# Side-chain replacements in a nanobody against a putative zinc protease

The target is a putative ATP-dependent zinc protease domain-containing protein from the DPANN group.

Target sequence: MGEYKTLNGKILIGLTEKVNIEHDNGKKNVIAKIDTGATKSSIDTNLAAELRLGPVIKSKLVKSAHGSKLRPIIEATIELAGKNIKSEFTLADRDHMKYRILIGQNILRNGFLIDPGK

Starting nanobody (VHH), numbered sequentially along the chain: QVQLVETGGGLVQPGGSLRLSCTASGFTITTRIMHWVRQAPGKGLEWLSSILAAFNFTSYADSVKGRFTISRDNAKNTLYLQMNSLQPDDTAVYFCARERFGDDSDGEEYWGQGTQVTVSS

This is the structural model for those sequences.
């Protein structure tokens, strides 16, 4: 968690950021992927279970090669660049991904600008 | 290493029931999204059901809702598909799968070898 610069009242963040995920009696620090191309944010199912996040509050229909599937959605609070944001996260199997958390547009619209050079 | 093994297929008469099993190794099924998928002769893959047990989440395709039930036994690390009211068009190879999420696709999955279900008189 370094210093964060601002531009026109928005906080500059990079393509990855350390975030804190609130859970039962603490916070979990993880590195998240910042993805302006994603409409929704997501958390790895194993990480979400480890932190006892949930409950599932709704599901989202997604299309796949095998037809339509429903994906579970939870609510969670993260700290990103010093801001606490309560938002929705799709639960997904991100075990093979470099980052277990993806931060998408639903969170990024809360006063952030992305600097790929950061 | 991830491995999935389906068992329990066979020949059954129309209207009958069958329970499929899928034993997983290399990971714990409770915290992963698991699926049942089938492929009828000469047809593409058809998603049937999903479970994320740690969050009490299940879902079903309309074609099997009310007839098929997905469940698991955490101690045996085994996924089940209870199939009731089977009809000839349920004839297929049945696979269990663990979903892998891709950033730009619904991408890769780990698959079992499949188990044949045949529904005929």
């Amino acid at each position: 968690m370094g210093e964060y610069k601002t531009l026109n009242g928005k906080i500059l963040i990079g393509l990855t950021e350390k975030v804190n995920i609130e859970h039962d009696n603490g916070k979990k620090n993880v590195i998240a992927k910042i993805d302006t191309g994603a409409t929704k944010s997501s958390i790895d199912t194993n990480l979400a279970a480890e932190l006892r996040l949930g409950p599932v509050i709704k599901s989202k229909l997604v299309k796949s090669a095998h037809g339509s599937k429903l994906r579970p959605i939870i609510e969670a609070t993260i700290e990103l660049a010093g801001k606490n944001i309560k938002s929705e996260f799709t639960l997904a199997d991100r075990d093979h991904m470099k980052y277990r958390i993806l931060i998408g547009q639903n969170i990024l619209r809360n006063g952030f600008l992305i600097d790929p050079g950061k | 290493q991830v491995q999935l093994v389906e068992t329990g297929g066979g020949l059954v008469q129309p209207g009958g029931s069958l329970r499929l099993s899928c034993t997983a190794s290399g990971f714990t099924i409770t915290t992963r999204i698991m699926h049942w998928v089938r492929q009828a002769p000469g047809k593409g893959l058809e998603w049937l059901s999903s479970i994320l047990a740690a969050f009490n989440f299940t879902s079903y395709a309309d074609s099997v809702k009310g007839r098929f039930t997905i469940s698991r036994d955490n101690a045996k690390n085994t996924l089940y598909l209870q199939m009731n009211s089977l009809q000839p068009d349920d004839t297929a190879v049945y696979f269990c799968a663990r979903e892998r999420f891709g950033d730009d696709s619904d991408g890769e999955e780990y698959w079992g070898q499949g188990t044949q279900v045949t529904v005929s008189s």

All structures and binding outcomes here are computed predictions, not measurements.

## 1. F57R

F57R is predicted to be strongly unfavorable for binding. In the starting design, the first incumbent, F57 of CDR2 rests against target S59, L70 and P72. The variant cannot be placed reliably on the target, plausibly because a charge suits this largely nonpolar patch poorly.

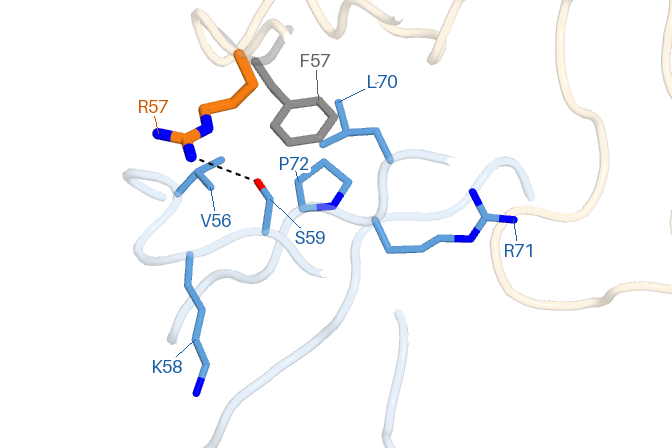
F57R near target S59, L70 and P72, with the old side chain gray, the new one orange and target residues blue. The close-ups each come from a single predicted structure, whose polar contacts are dashed; some don't hold up in repeat predictions, and the text doesn't count them.

## 2. I33L/L52S/F57L/F101Y

Versus the incumbent, I33L/L52S/F57L/F101Y is predicted to bind far worse. The original side chains span all three CDRs and together cover target T45, L91, L70, P72 and A92. No dependable binding arrangement emerges, and no single replacement can be blamed.

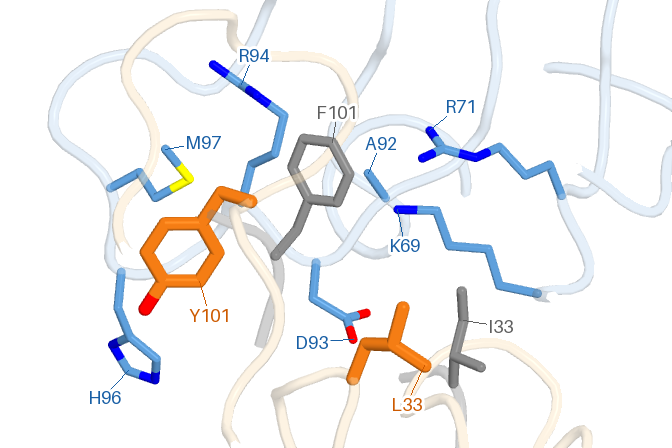
F101Y and I33L, shown with target R71, A92, D93 and H96.

## 3. F55Y

F55Y seems to hurt binding in the model. Binder F55, in CDR2, nestles among target A48, A49, V56 and L91. Tyrosine keeps these neighbors and hydrogen-bonds to the target backbone at A48, A49 and L53, while binder W111 loses touch with target H66. The new bonds may not repay the cost of stripping water from the hydroxyl.

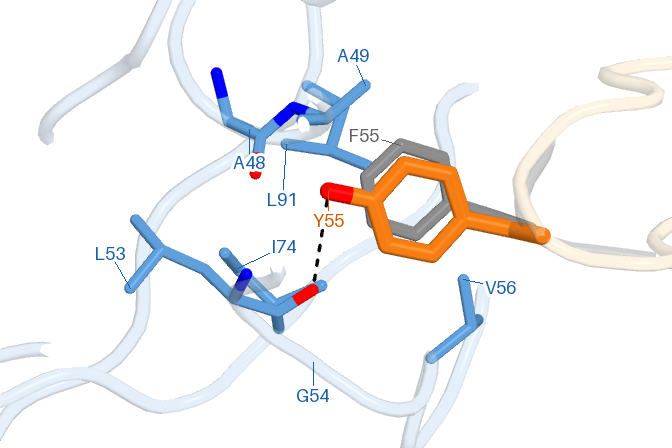
F55Y among target A48, A49, L53, V56 and L91.

## 4. R32K/F101V

The R32K/F101V form is expected to grip the target about as tightly as the incumbent, which stays. In CDR1, lysine preserves the salt bridges to target D93 and D95 but gives up D44, T45 and N46. In CDR3, valine retains the main-chain hydrogen bond to target D93, which needs no aromatic ring.

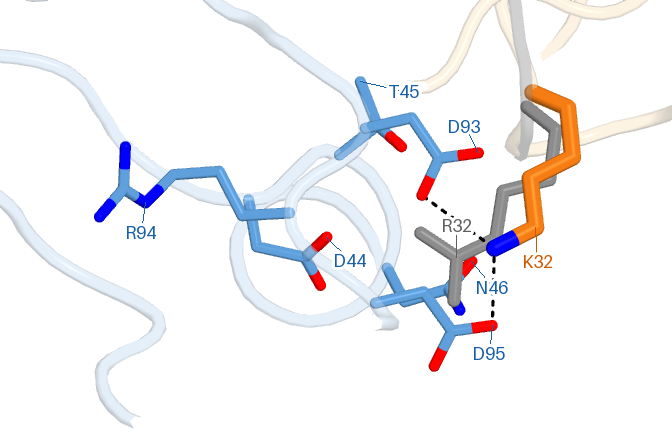
R32K beside target D44, T45, D93 and D95.

## 5. F57W

F57W is computed to be favorable, and the variant becomes the incumbent. Tryptophan still covers target L70 and P72, extends to V56 and R71, and hydrogen-bonds to target S59. The indole offers a broader face and an NH donor, which probably suits a nonpolar patch with a polar edge.

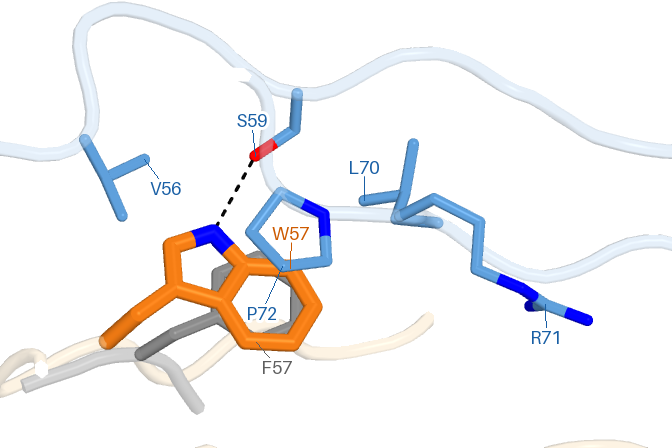
F57W against target V56, S59, L70, R71 and P72.

## 6. E99D/E109D

Compared with the incumbent, E99D/E109D is predicted to bind better, and both CDR3 replacements carry forward. Beforehand, binder E99 pairs with target R71, and E109 only grazes target H66. Afterward, both aspartates form salt bridges with target K69 and D99 keeps R71, although binder R100 loses a hydrogen bond to target H96. The shorter acids may fit better around the lysine.

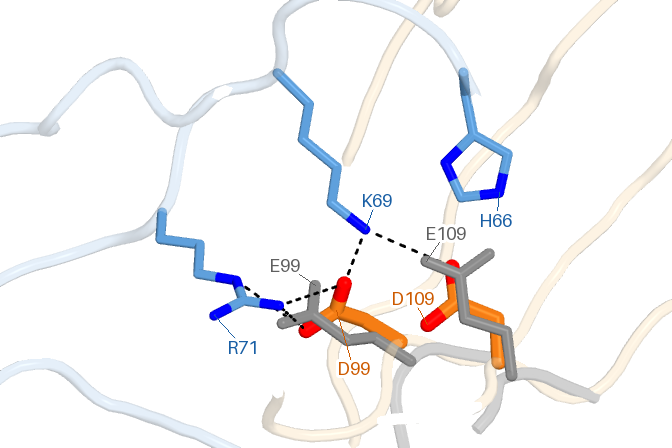
E99D and E109D with target H66, K69 and R71.

## 7. R100F/G107S

R100F/G107S appears to hurt predicted binding severely. Phenylalanine at binder 100 still meets target H96 but lacks arginine's backbone hydrogen bond to target R71. Position 107 makes no lasting contact either way. Removing a positive charge near target D93 and D95 may matter, but the contacts hardly explain so large a loss.

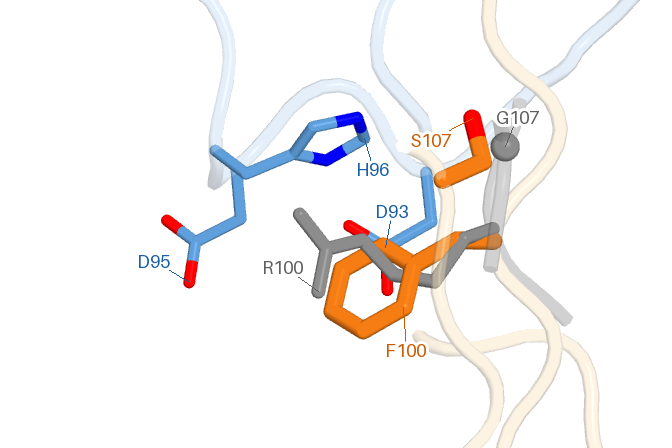
R100F and G107S, shown with target D93, D95 and H96.

## 8. D99E

The D99E form is modelled as holding the target less tightly. Glutamate still pairs with target K69 and R71, but it also leans on K69, and binder D109 loses its bridge to that lysine. The extra methylene apparently disturbs a partner that the acids had shared.

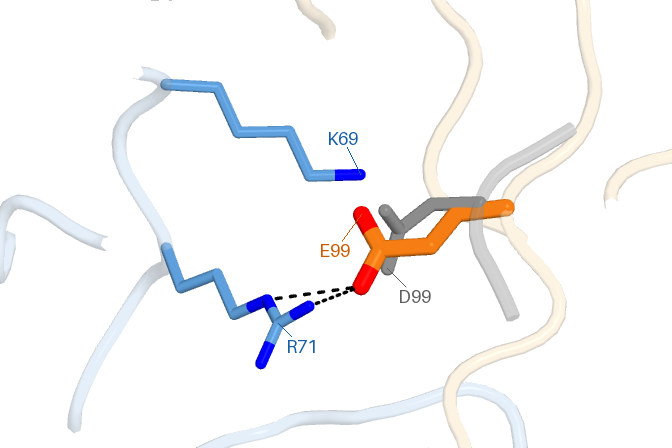
D99E facing target K69 and R71.

## 9. F101V/D109E

The prediction for F101V/D109E is unfavorable. Binder V101 keeps target A92 and D93 and adds contacts with R94 and H96, while E109 maintains the salt bridge to target K69. The contacts do not account for the decline.

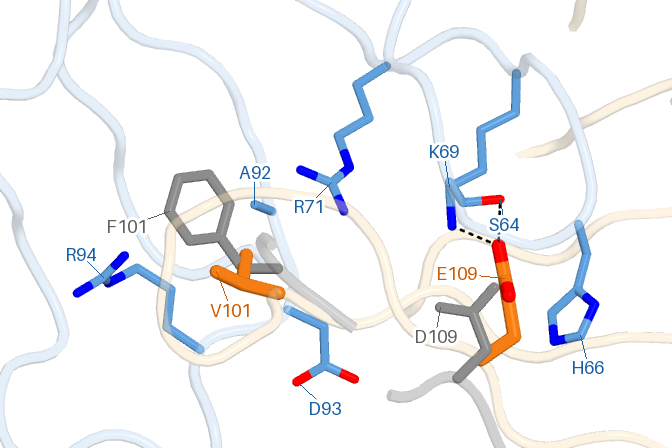
F101V and D109E with target H66, K69, A92, D93 and R94.

## 10. R32K/F101V/G107S/D109Y

Against the incumbent, R32K/F101V/G107S/D109Y is expected to bind better, and all four replacements carry forward. Binder S107 hydrogen-bonds to target K69 and R71, where glycine had no stable partner. Y109 exchanges a salt bridge with target K69 for a hydrogen bond and lays its ring against H66. Binder K32 and V101 both still hold target D93.

Some contacts lapse, including the bridges from binder R98 to target D95 and from binder D99 to target R71. Since R32K/F101V was about neutral earlier, positions 107 and 109 are the likelier source of the gain, though neither is isolated here.

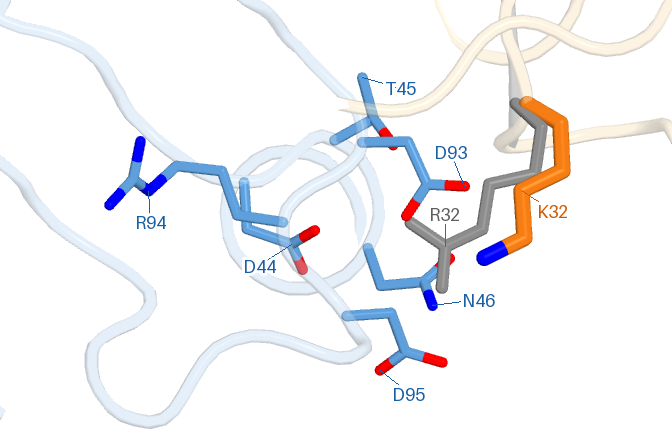
R32K with target D44, N46, D93 and D95.

## 11. Y109A

Y109A seems to damage modelled binding heavily. Alanine reaches neither target H66 nor K69, and a restored bridge from binder D99 to target R71 does not compensate. This lone replacement indicates that the tyrosine side chain is a major support of the incumbent's interface.

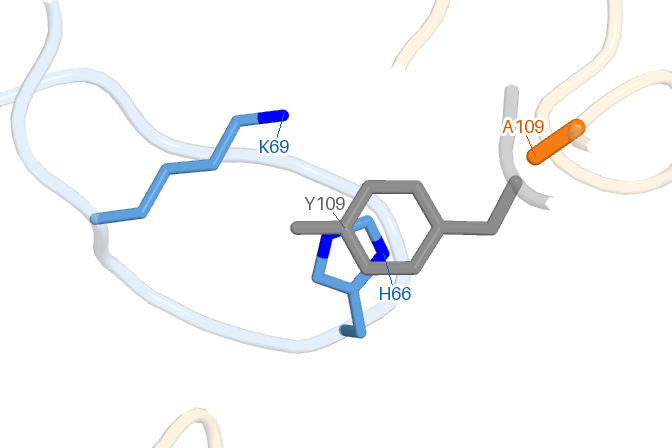
Y109A beside target H66 and K69.

## 12. F55M/R100Y/D106S/Y109H

The F55M/R100Y/D106S/Y109H form has a far looser predicted grip. Binder M55 keeps target A48 and L91 but leaves A49 and V56. Binder Y100 and H109 retain their predecessors' partners, and S106 merely brushes target R71. Poorer filling of the pocket around 55 and loss of the charge at 100 are both plausible causes.

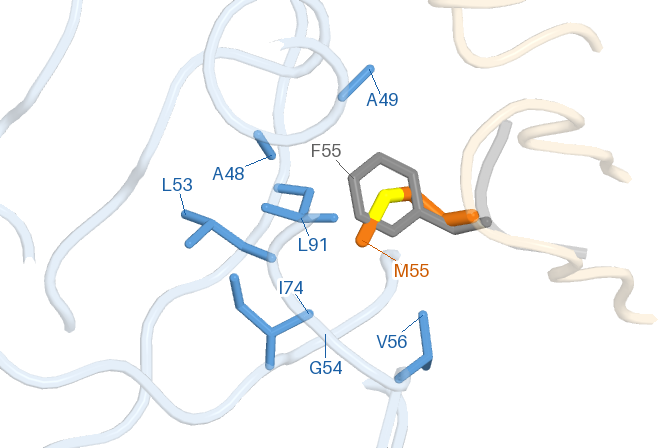
F55M among target A48, A49, V56 and L91.

## 13. T31E/F55W/S105E/Y109L

T31E/F55W/S105E/Y109L is computed to be highly unfavorable. Binder E31 loses threonine's hydrogen bonds to target T45 and N46, and L109 touches target H66 but cannot hydrogen-bond to K69. Binder W55 reaches further, to target L53 and I74, and E105 gains salt bridges to target K33 and R94. Added contacts thus need not improve a design, though the responsible replacement remains uncertain.

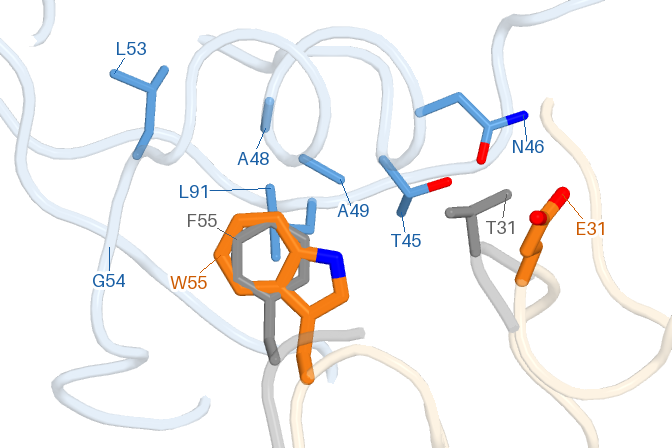
F55W and T31E with target T45, N46, A48, L53 and L91.

## 14. R98N/S105M

Relative to the incumbent, R98N/S105M is predicted to bind much worse. The salt bridge from binder R98 to target D93 dwindles to a faint contact with the shorter, neutral asparagine. Position 105 scarcely engages the target before or after, so the lost bridge is the more likely cause.

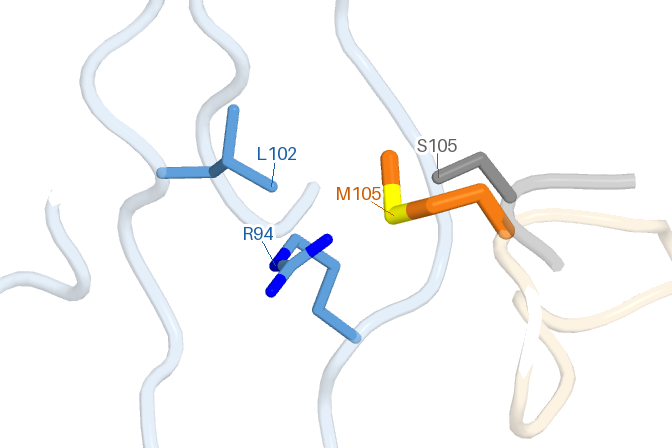
S105M, shown with target R94 and L102.

## 15. T31Q

T31Q appears to weaken computed binding. Glutamine in CDR1 keeps the backbone hydrogen bond to target T45 and lies against N46 and A49, but the hydrogen bond to N46 disappears. Threonine's short side chain probably holds its hydroxyl at a distance that longer residues cannot match.

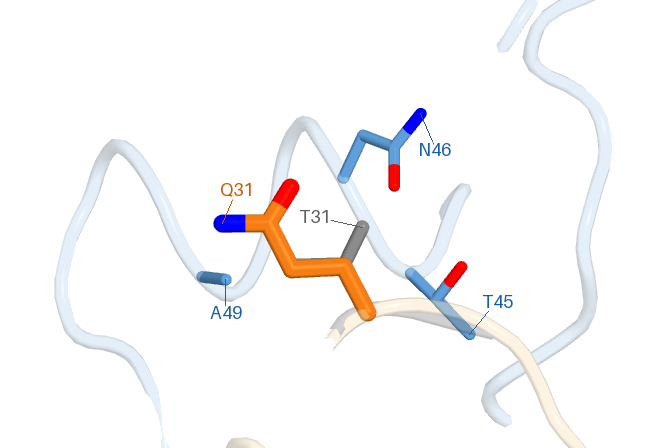
T31Q next to target T45, N46 and A49.

## 16. F55Y/Y109F

The F55Y/Y109F form is expected to grip less tightly. Binder Y55 again bonds to the target backbone, while F109 keeps target H66 but lacks the hydroxyl that reached K69. Because F55Y was already unfavorable alone, the cost of removing that hydroxyl cannot be separated out.

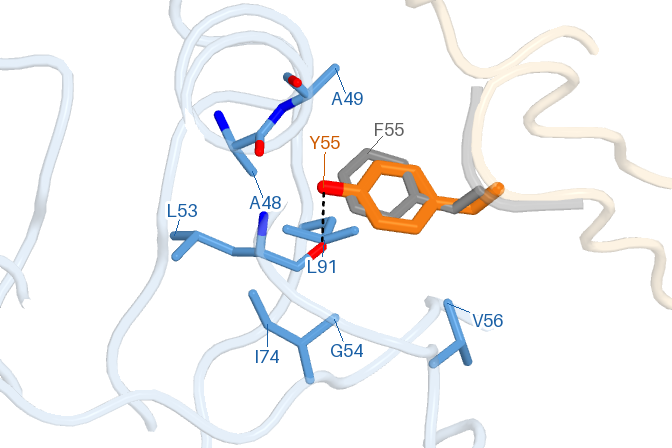
F55Y with target A48, A49, L53 and L91.

## 17. W57F

W57F is unfavorable in the prediction. Phenylalanine still contacts target V56, S59, L70 and P72, but loses R71 and the hydrogen bond to S59. The preference for tryptophan seen in variant 5 therefore persists in this background.

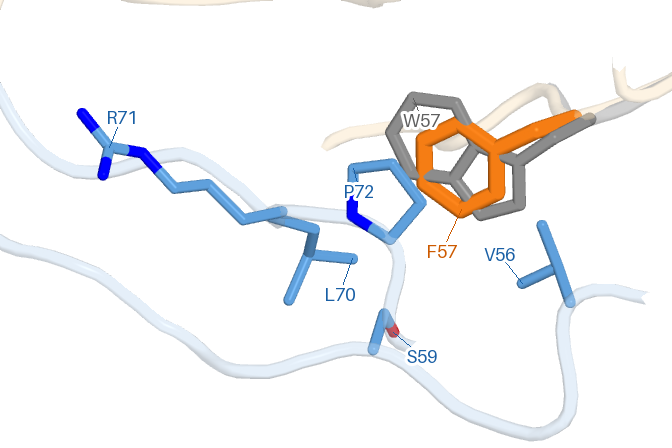
W57F against target V56, S59, L70, R71 and P72.

## 18. W57L

Versus the incumbent, W57L is modelled to bind far worse. Leucine reaches only target L70 and P72, and binder W47 and S59 also lose their contact with target L70. The order of tryptophan, phenylalanine, then leucine suggests that this patch rewards a broad aromatic face.

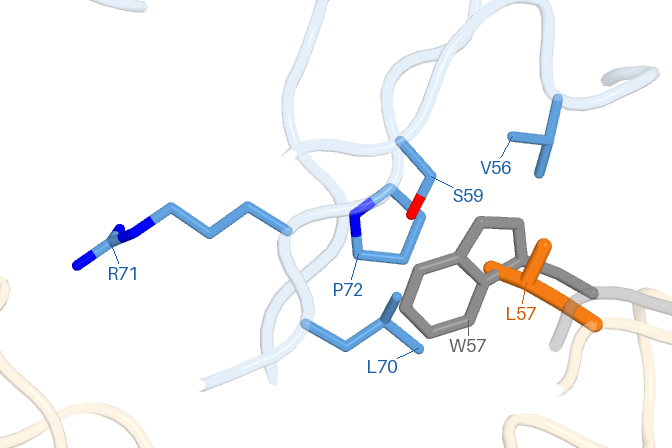
W57L beside target S59, L70 and P72.

## The best design and what the target wants

Variant 10 is the best overall and is predicted to bind far better than the start, from which it differs by R32K/F57W/E99D/F101V/G107S/E109Y.

Final sequence: QVQLVETGGGLVQPGGSLRLSCTASGFTITTKIMHWVRQAPGKGLEWLSSILAAFNWTSYADSVKGRFTISRDNAKNTLYLQMNSLQPDDTAVYFCARDRVGDDSDSEYYWGQGTQVTVSS

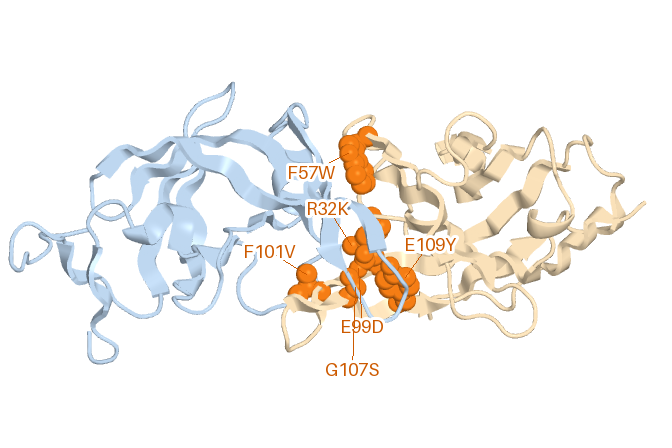
The whole final complex, with the target pale blue, the binder pale orange and side chains that differ from the start as orange spheres.

The predictions favor a distinct aromatic residue at each of three binder positions. Tryptophan at 57 covers target V56, L70 and P72 and bonds to S59. Phenylalanine at 55 fills the nonpolar pocket lined by target A48, A49, V56 and L91. Tyrosine at 109 spans target H66 and K69.

Around these, they favor complementary polar groups. Binder K32, R98 and R100 face the acidic region around target D93, while a short acid at 99 and a serine at 107 meet the basic region of target K69 and R71. Threonine at 31 bonds to target N46, and position 101 holds target D93 through its backbone as either valine or phenylalanine. The evidence for 32, 98, 100, 101 and 107 comes only from combined replacements.

The predictions disfavor arginine or leucine at 57, tyrosine at 55, alanine at 109 and longer side chains at 31 or 99. With less certainty, they also argue against removing the positive charge at 98 or 100.